Designing a minibinder against a GAF domain protein

A leucine on one of the target's helices stood out at this site, a hydrophobic knob among charged neighbours. The target was a GAF domain-containing protein from Actinomycetes, and the binder was a 94-residue miniprotein. All structures and binding effects described here were computed, and none were measured.

Target sequence: MRLSEVEERVRRDVGVRLFTVLAWLPGRRVLHRAHSSHPEQYPVGGEKSVEVAADWLERCIVAREPYFGPDEASVREVFADHRLIAELGCGSVINVPVVGDSGALGVLNLLDAPGAYRRSQVPRVQELAVLAAPALGELVQRIDRPEEEPTP

Starting binder: RRRRGRIDLSTFPPEHLRVIRELQPELARALRERLGAVGHPETAERIIGVLTAPDYSQRELDRLLAATADDLDAPFWVTMNRFQAAVGEAARAQ

That leucine, the target's Leu84, lay against the binder's Ala74, Trp77 and Val78. The binder's last helix ran on past the target's loop from Glu40 to Pro43, while its opening loop and first helix met the target around Val30, Glu47 and Val52. Each trial applied a few swaps to the binder, starting from the best design so far, and was judged against that design.

Trial 1. The swaps were Pro13Gln, Gln58Glu and Asn81Asp. Pro13, in the opening loop, had rested on the target's Val30, Lys48 and Ser49, and Gln58 on its Glu51. Asn81, in the last helix, had hydrogen-bonded to the backbone of target Gln41 and lain against Tyr42. Predicted affinity decreased sharply, and no reliable binding pose emerged. Any swap could have been responsible: Glu58 would bring like charges together, and aspartate lacks the amide with which asparagine donates hydrogen bonds.

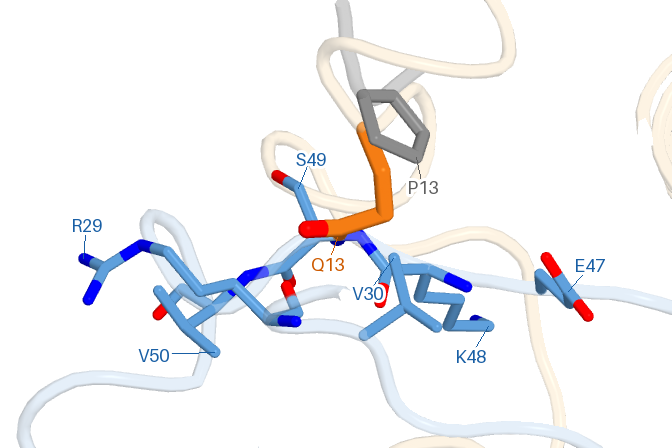
Pro13Gln, overlaid on the earlier pose near target Val30, Lys48 and Ser49, with the old side chain gray, the new one orange and target residues blue. Throughout, dashed lines are the polar contacts of just the one model drawn; a bond that most other predictions lack is treated as absent in the text.

Trial 2. Arg2Lys came with Trp77Tyr and Ala85Tyr. Arg2 had no lasting contact, while in the last helix Trp77 had covered the target's Ala80, Asp81 and Leu84, and Ala85 had met its Pro43. The variant was a poorer predicted binder. Tyr77 kept those partners and hydrogen-bonded to Ala80's backbone, and Tyr85 reached target Val44 and Gly45 as well. However, the binder shifted, gaining a salt bridge from its Arg59 to target Glu51 but losing the packing of its Pro13. Bulk at position 85 may have forced the move.

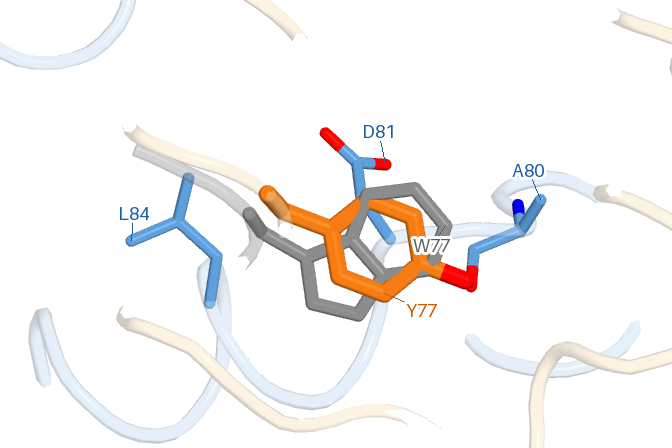
Trp77Tyr beside target Ala80, Asp81 and Leu84.

Trial 3. Tyr56Leu altered a loop and Leu61Ala the fourth helix, at positions with no steady hold on the target. Predicted affinity increased, and both swaps were carried forward. Neither new side chain engaged the target, although the binder's Thr11 now lay against target Val52. The contacts explained little here; the binder's own packing may have adjusted.

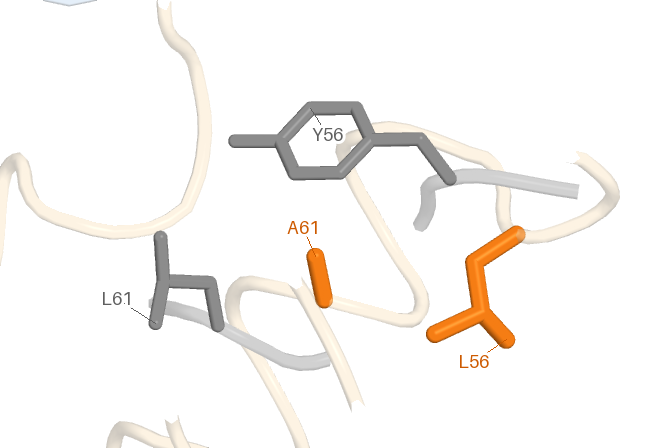
Tyr56Leu and Leu61Ala, with no target residue close enough to draw.

Trial 4. Arg1Ile changed the first residue, which had no regular partner, and Val78Pro replaced a side chain nestled against the target's Gln41 and Leu84. The result was a much poorer predicted binder with no trustworthy pose. Proline lacks the backbone NH that helices use, so it may have distorted the last helix, though its effect was not isolated.

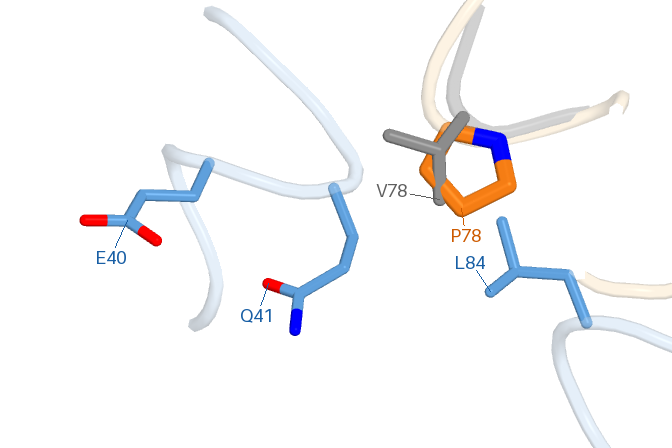
Val78Pro, overlaid on the earlier pose near target Glu40, Gln41 and Leu84.

Trial 5. This trial combined Arg3Gln, Arg6Met and Arg82Leu. In the opening loop, Arg3 had only grazed the target's Asp55 and Arg6 its Ala80; in the last helix, Arg82 had hydrogen-bonded to the backbone of its Glu40. There was a large decrease in predicted affinity. Gln3 and Met6 found no steady partners, and Leu82 leaned on target Pro43 without the hydrogen bond. Losing that bond may have mattered, as may removing so much positive charge near an acid-rich surface.

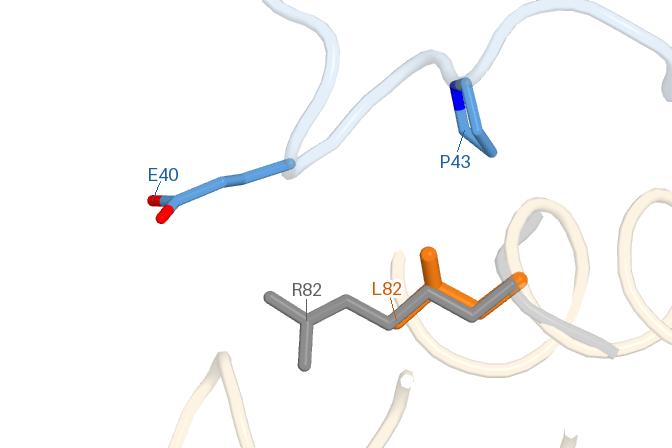
Arg82Leu beside target Glu40 and Pro43.

Trial 6. Arg1Glu, Trp77Tyr and Gln84Trp were made together. Arg1 had no steady contact, Trp77 had lain across the target's Ala80, Asp81 and Leu84, and the binder's Gln84 had skimmed target Gly45, Gly46 and Lys48. Predicted affinity decreased greatly, and the binder could not be placed with confidence. Tyr77 had been compatible with a pose in trial 2, so suspicion fell more on the charge reversal or on a tryptophan crowding the target's strand.

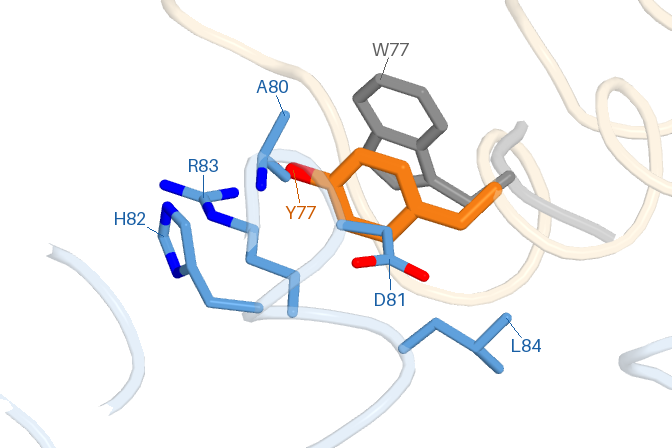
Trp77Tyr, overlaid on the earlier pose near target Ala80, Asp81 and Leu84.

Trial 7. Arg6His and Asp73Leu changed loop residues at the rim, which had brushed the target's Ala80 and Arg83, respectively. This was a far poorer predicted binder, without a dependable pose. Such light contacts did not explain the result. Aspartates just ahead of a helix often help shape its start, and Asp73 may have done so while also complementing the target arginine's charge.

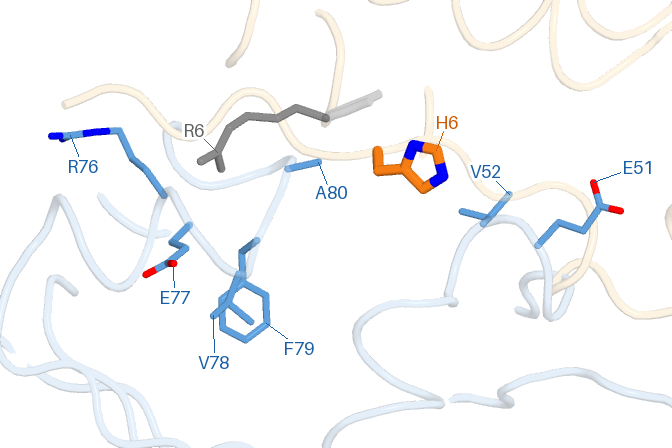
Arg6His, overlaid on the earlier pose near target Val52, Phe79 and Ala80.

Trial 8. Arg3Tyr replaced a residue in glancing contact with the target's Asp55, and Asn81Trp replaced the amide that bonded to the backbone of its Gln41 beside Tyr42. Predicted affinity decreased steeply, with no convincing pose. Tryptophan was probably hard to fit into an asparagine's space, though Arg3Tyr could have contributed.

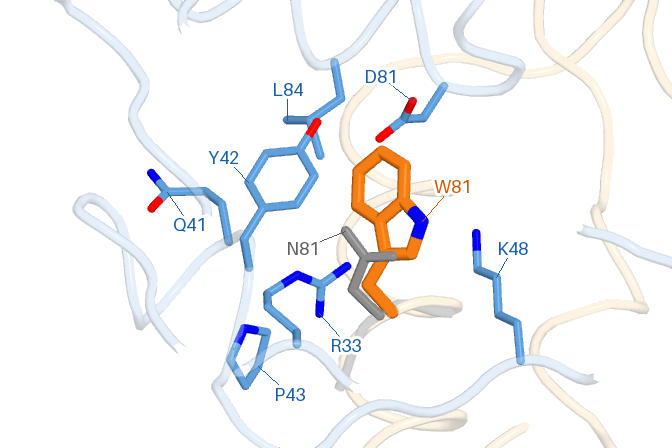
Asn81Trp, overlaid on the earlier pose near target Gln41, Tyr42 and Pro43.

Trial 9. Phe12Trp and Glu15Trp put large rings in the opening loop and first helix. Phe12 had lightly touched the target's Ser49, while Glu15 had formed a salt bridge with its Arg28 but sat near its like-charged Glu47. Predicted affinity was essentially unchanged, and the swaps were not kept. Trp12 still only grazed Ser49, Trp15 lay on target Pro150, and the binder's Arg92 came near target Arg28. Losing an attraction and a repulsion together may have roughly balanced out.

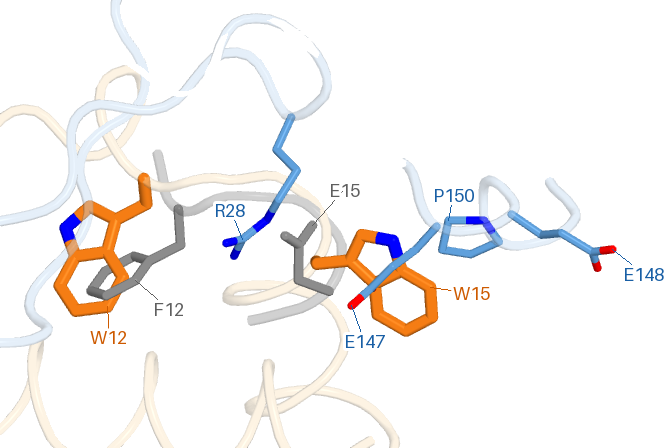
Glu15Trp and Phe12Trp, with target Arg28, Glu148 and Pro150.

Trial 10. The swaps were Arg1Tyr, Pro13Ser and Asp73Arg. Arg1 had no fixed partner, Pro13 had sat on the target's Val30, and Asp73 had been just within reach of its Arg83. The variant was a much poorer predicted binder, and its placement was uncertain. Serine would give up proline's rigid, nonpolar ring, and Arg73 would put positive charge near the target arginine; either could have hurt.

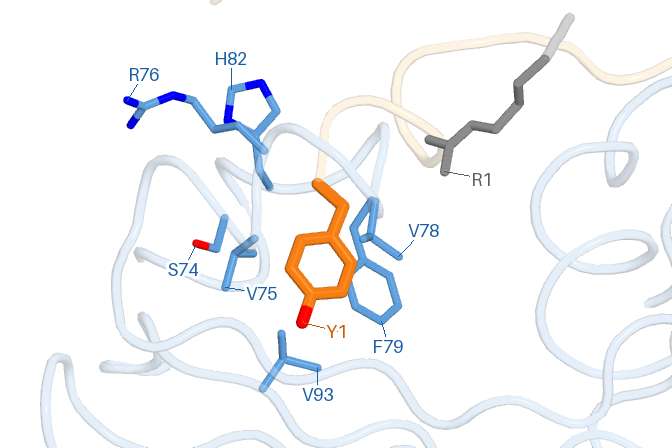
Arg1Tyr, overlaid on the earlier pose near target Arg76, Phe79 and His82.

Trial 11. Pro13Glu, Asp70Asn and Ala85Glu came next. Pro13 had met the target's Val30 and Ala85 its Pro43, while Asp70, in the fourth helix, had hydrogen-bonded through its own backbone to target Arg83. A large decrease in predicted affinity followed, and no credible pose was found. Asparagine could in principle keep a backbone bond, so charged glutamates at small nonpolar contacts seemed the likelier cause.

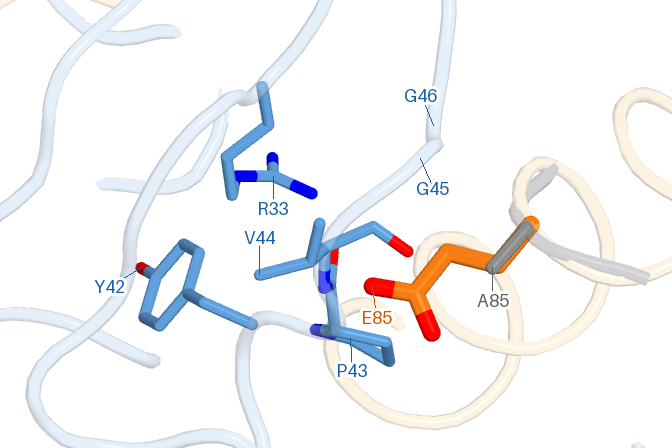
Ala85Glu, overlaid on the earlier pose near target Pro43, Val44 and Gly45.

Trial 12. Asp71Tyr, Asp73Thr and Ala74Tyr remade the approach to the last helix. Both aspartates had brushed the target's Arg83, and Ala74 had tucked against its Leu84 and Glu87. Predicted affinity decreased heavily, leaving no well-defined pose. Tyrosine may have been too large for the alanine's niche, and the swaps also stripped negative charge from beside the target arginine.

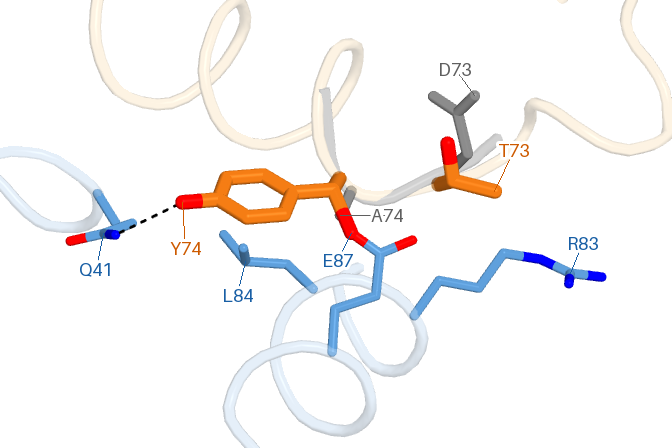
Ala74Tyr and Asp73Thr, with target Arg83, Leu84 and Glu87.

Trial 13. Thr11Leu joined Trp77Tyr and Val78Lys. Thr11 had leaned on the target's Val52, and Trp77 and Val78 had shared its Leu84, with Trp77 also on Ala80 and Asp81, and Val78 on Gln41. The combination was a far poorer predicted binder that lacked a reliable pose. A smaller ring and a charged lysine together may have spoiled the hydrophobic cover over the target leucine.

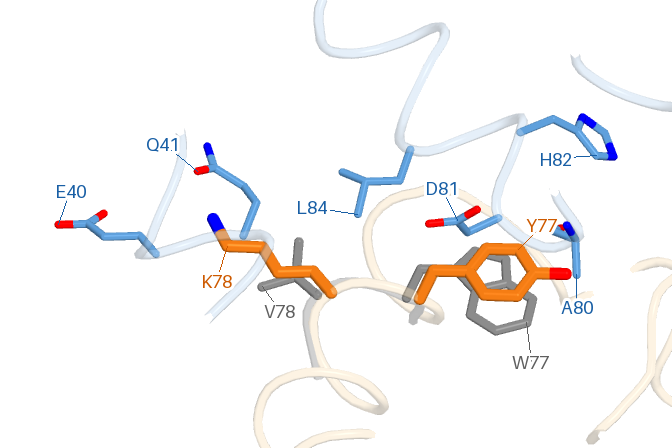
Trp77Tyr and Val78Lys, overlaid on the earlier pose near target Gln41, Asp81 and Leu84.

Trial 14. Arg6Ile changed the residue skimming the target's Ala80, and Val78Thr the one against its Gln41 and Leu84. Again predicted affinity decreased sharply, with no secure placement. Threonine has nearly valine's shape but trades a methyl for a hydroxyl, which suggested a need for nonpolar character here. Still, every variant lacking Arg6 had also fared badly, so the cause remained open.

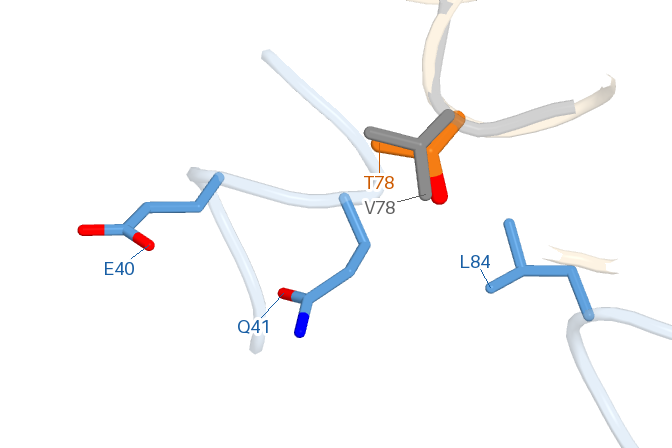
Val78Thr, overlaid on the earlier pose near target Glu40, Gln41 and Leu84.

Trial 15. This trial made Arg6Thr, Asn81Leu and Arg92Tyr. Arg6 had grazed the target's Ala80, and Asn81 had bonded to the backbone of its Gln41 beside Tyr42. Arg92, late in the last helix, had hydrogen-bonded to the backbone of target Gly45 and formed a salt bridge with Glu47. The design was a much poorer predicted binder, and no pose could be trusted. Leucine is close to asparagine in size but, like aspartate and tryptophan, lacks its amide, which may have been what position 81 needed. The lost arginines clouded that reading.

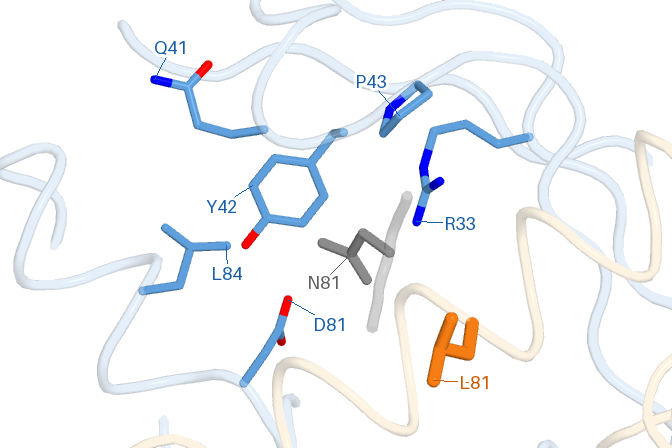
Asn81Leu, overlaid on the earlier pose near target Gln41, Tyr42 and Pro43.

Trial 16. Arg29Ala, Gly49Ala and Gly88Asn fell in the second, third and last helices. Only Gly88 had been in touch with the target, faintly, at Gly45. The variant was a better predicted binder and became the best design so far. Asn88 hydrogen-bonded to the backbone of target Gly45 and to Glu47, against which it also lay. Meanwhile, the binder's Thr11 left target Val52, and its Arg92 lost the salt bridge. The new amide plausibly suited the polar strand, but the alanines, which made no steady contact, may have helped by stabilizing their helices.

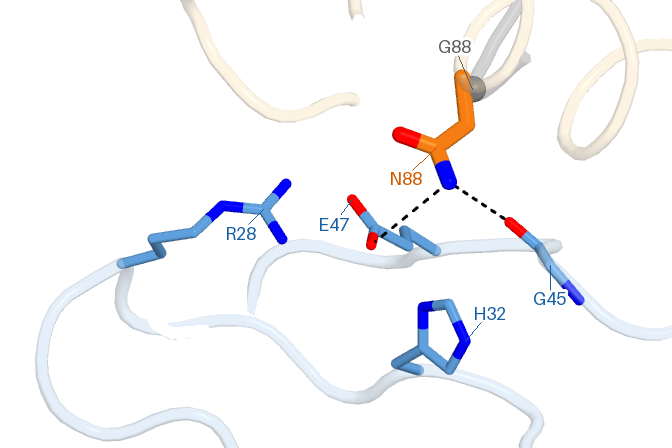
Gly88Asn beside target Gly45 and Glu47.

Trial 17. Leu9Phe, in the opening loop, and Leu17Gln, in the first helix, replaced leucines without any steady target contact. Predicted affinity decreased greatly, and no clear pose remained. The interface contacts offered no explanation, though a polar glutamine might have loosened the binder's own packing.

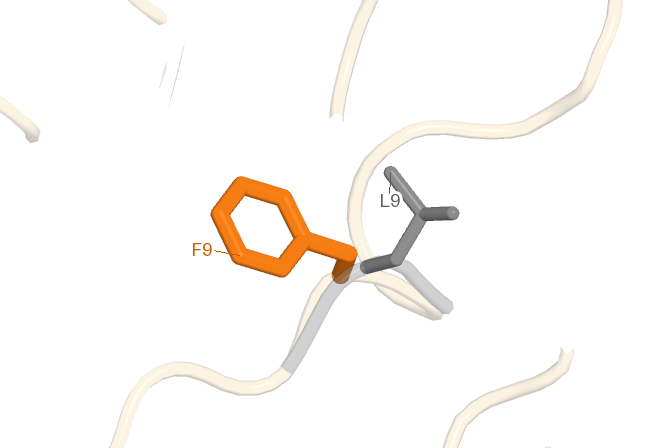
Leu9Phe, overlaid on the earlier pose, with no target residue close enough to draw.

Trial 18. Leu9Phe was paired with Glu89Arg in the last helix; neither old residue had a regular target partner. Predicted affinity stayed about level, and the swaps were not kept. Neither new side chain engaged the target. Phe9 thus appeared tolerable, pointing to Leu17Gln as the likelier problem in trial 17, unless Arg89 compensated here.

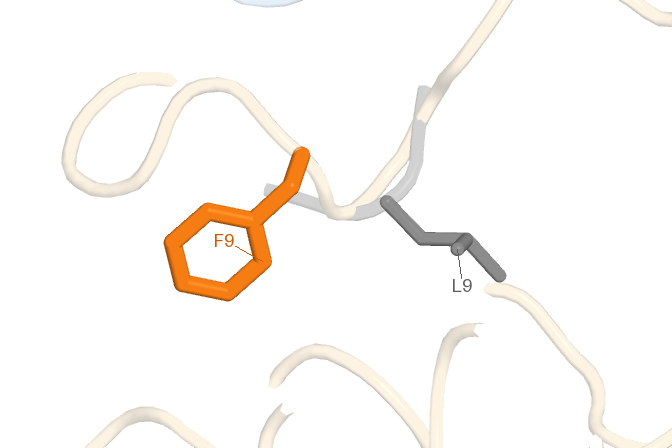
Leu9Phe, with the old binder overlaid on the new pose and no target residue close enough to draw.

The overall best came from trial 16 and carried Tyr56Leu, Leu61Ala, Arg29Ala, Gly49Ala and Gly88Asn. It was a far better predicted binder than the start, with a confidently modelled interface.

Final binder: RRRRGRIDLSTFPPEHLRVIRELQPELAAALRERLGAVGHPETAERIIAVLTAPDLSQREADRLLAATADDLDAPFWVTMNRFQAAVNEAARAQ

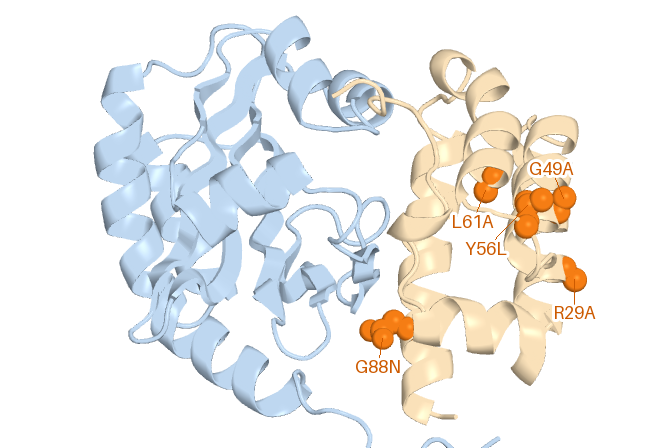
The final complex, with the target pale blue, the binder pale orange and side chains that differ from the start as orange spheres.

The predictions favored a binder that laid a helix from the target's Leu84 to its Glu47. Around target Leu84, they favored nonpolar side chains: a small one at binder position 74, a broad tryptophan at 77 and a valine at 78. Along the target's loop and strand, they favored hydrogen-bond donors for the backbone, with binder Arg82 at Glu40, Asn81 at Gln41, and Asn88 at Gly45 and the neighbouring Glu47. Compact nonpolar residues suited the target's Pro43 and Val30, met by binder Ala85 and Pro13, whereas the salt bridge from binder Glu15 appeared dispensable.

Since swaps always came in groups, the cautions were inferences. The predictions argued against bulk or charge at binder positions 74 and 85, proline or polar groups at 78, and losing the amide at 81. They also discouraged removing the opening loop's arginines, Asp73 or Leu17, however little these touched the target.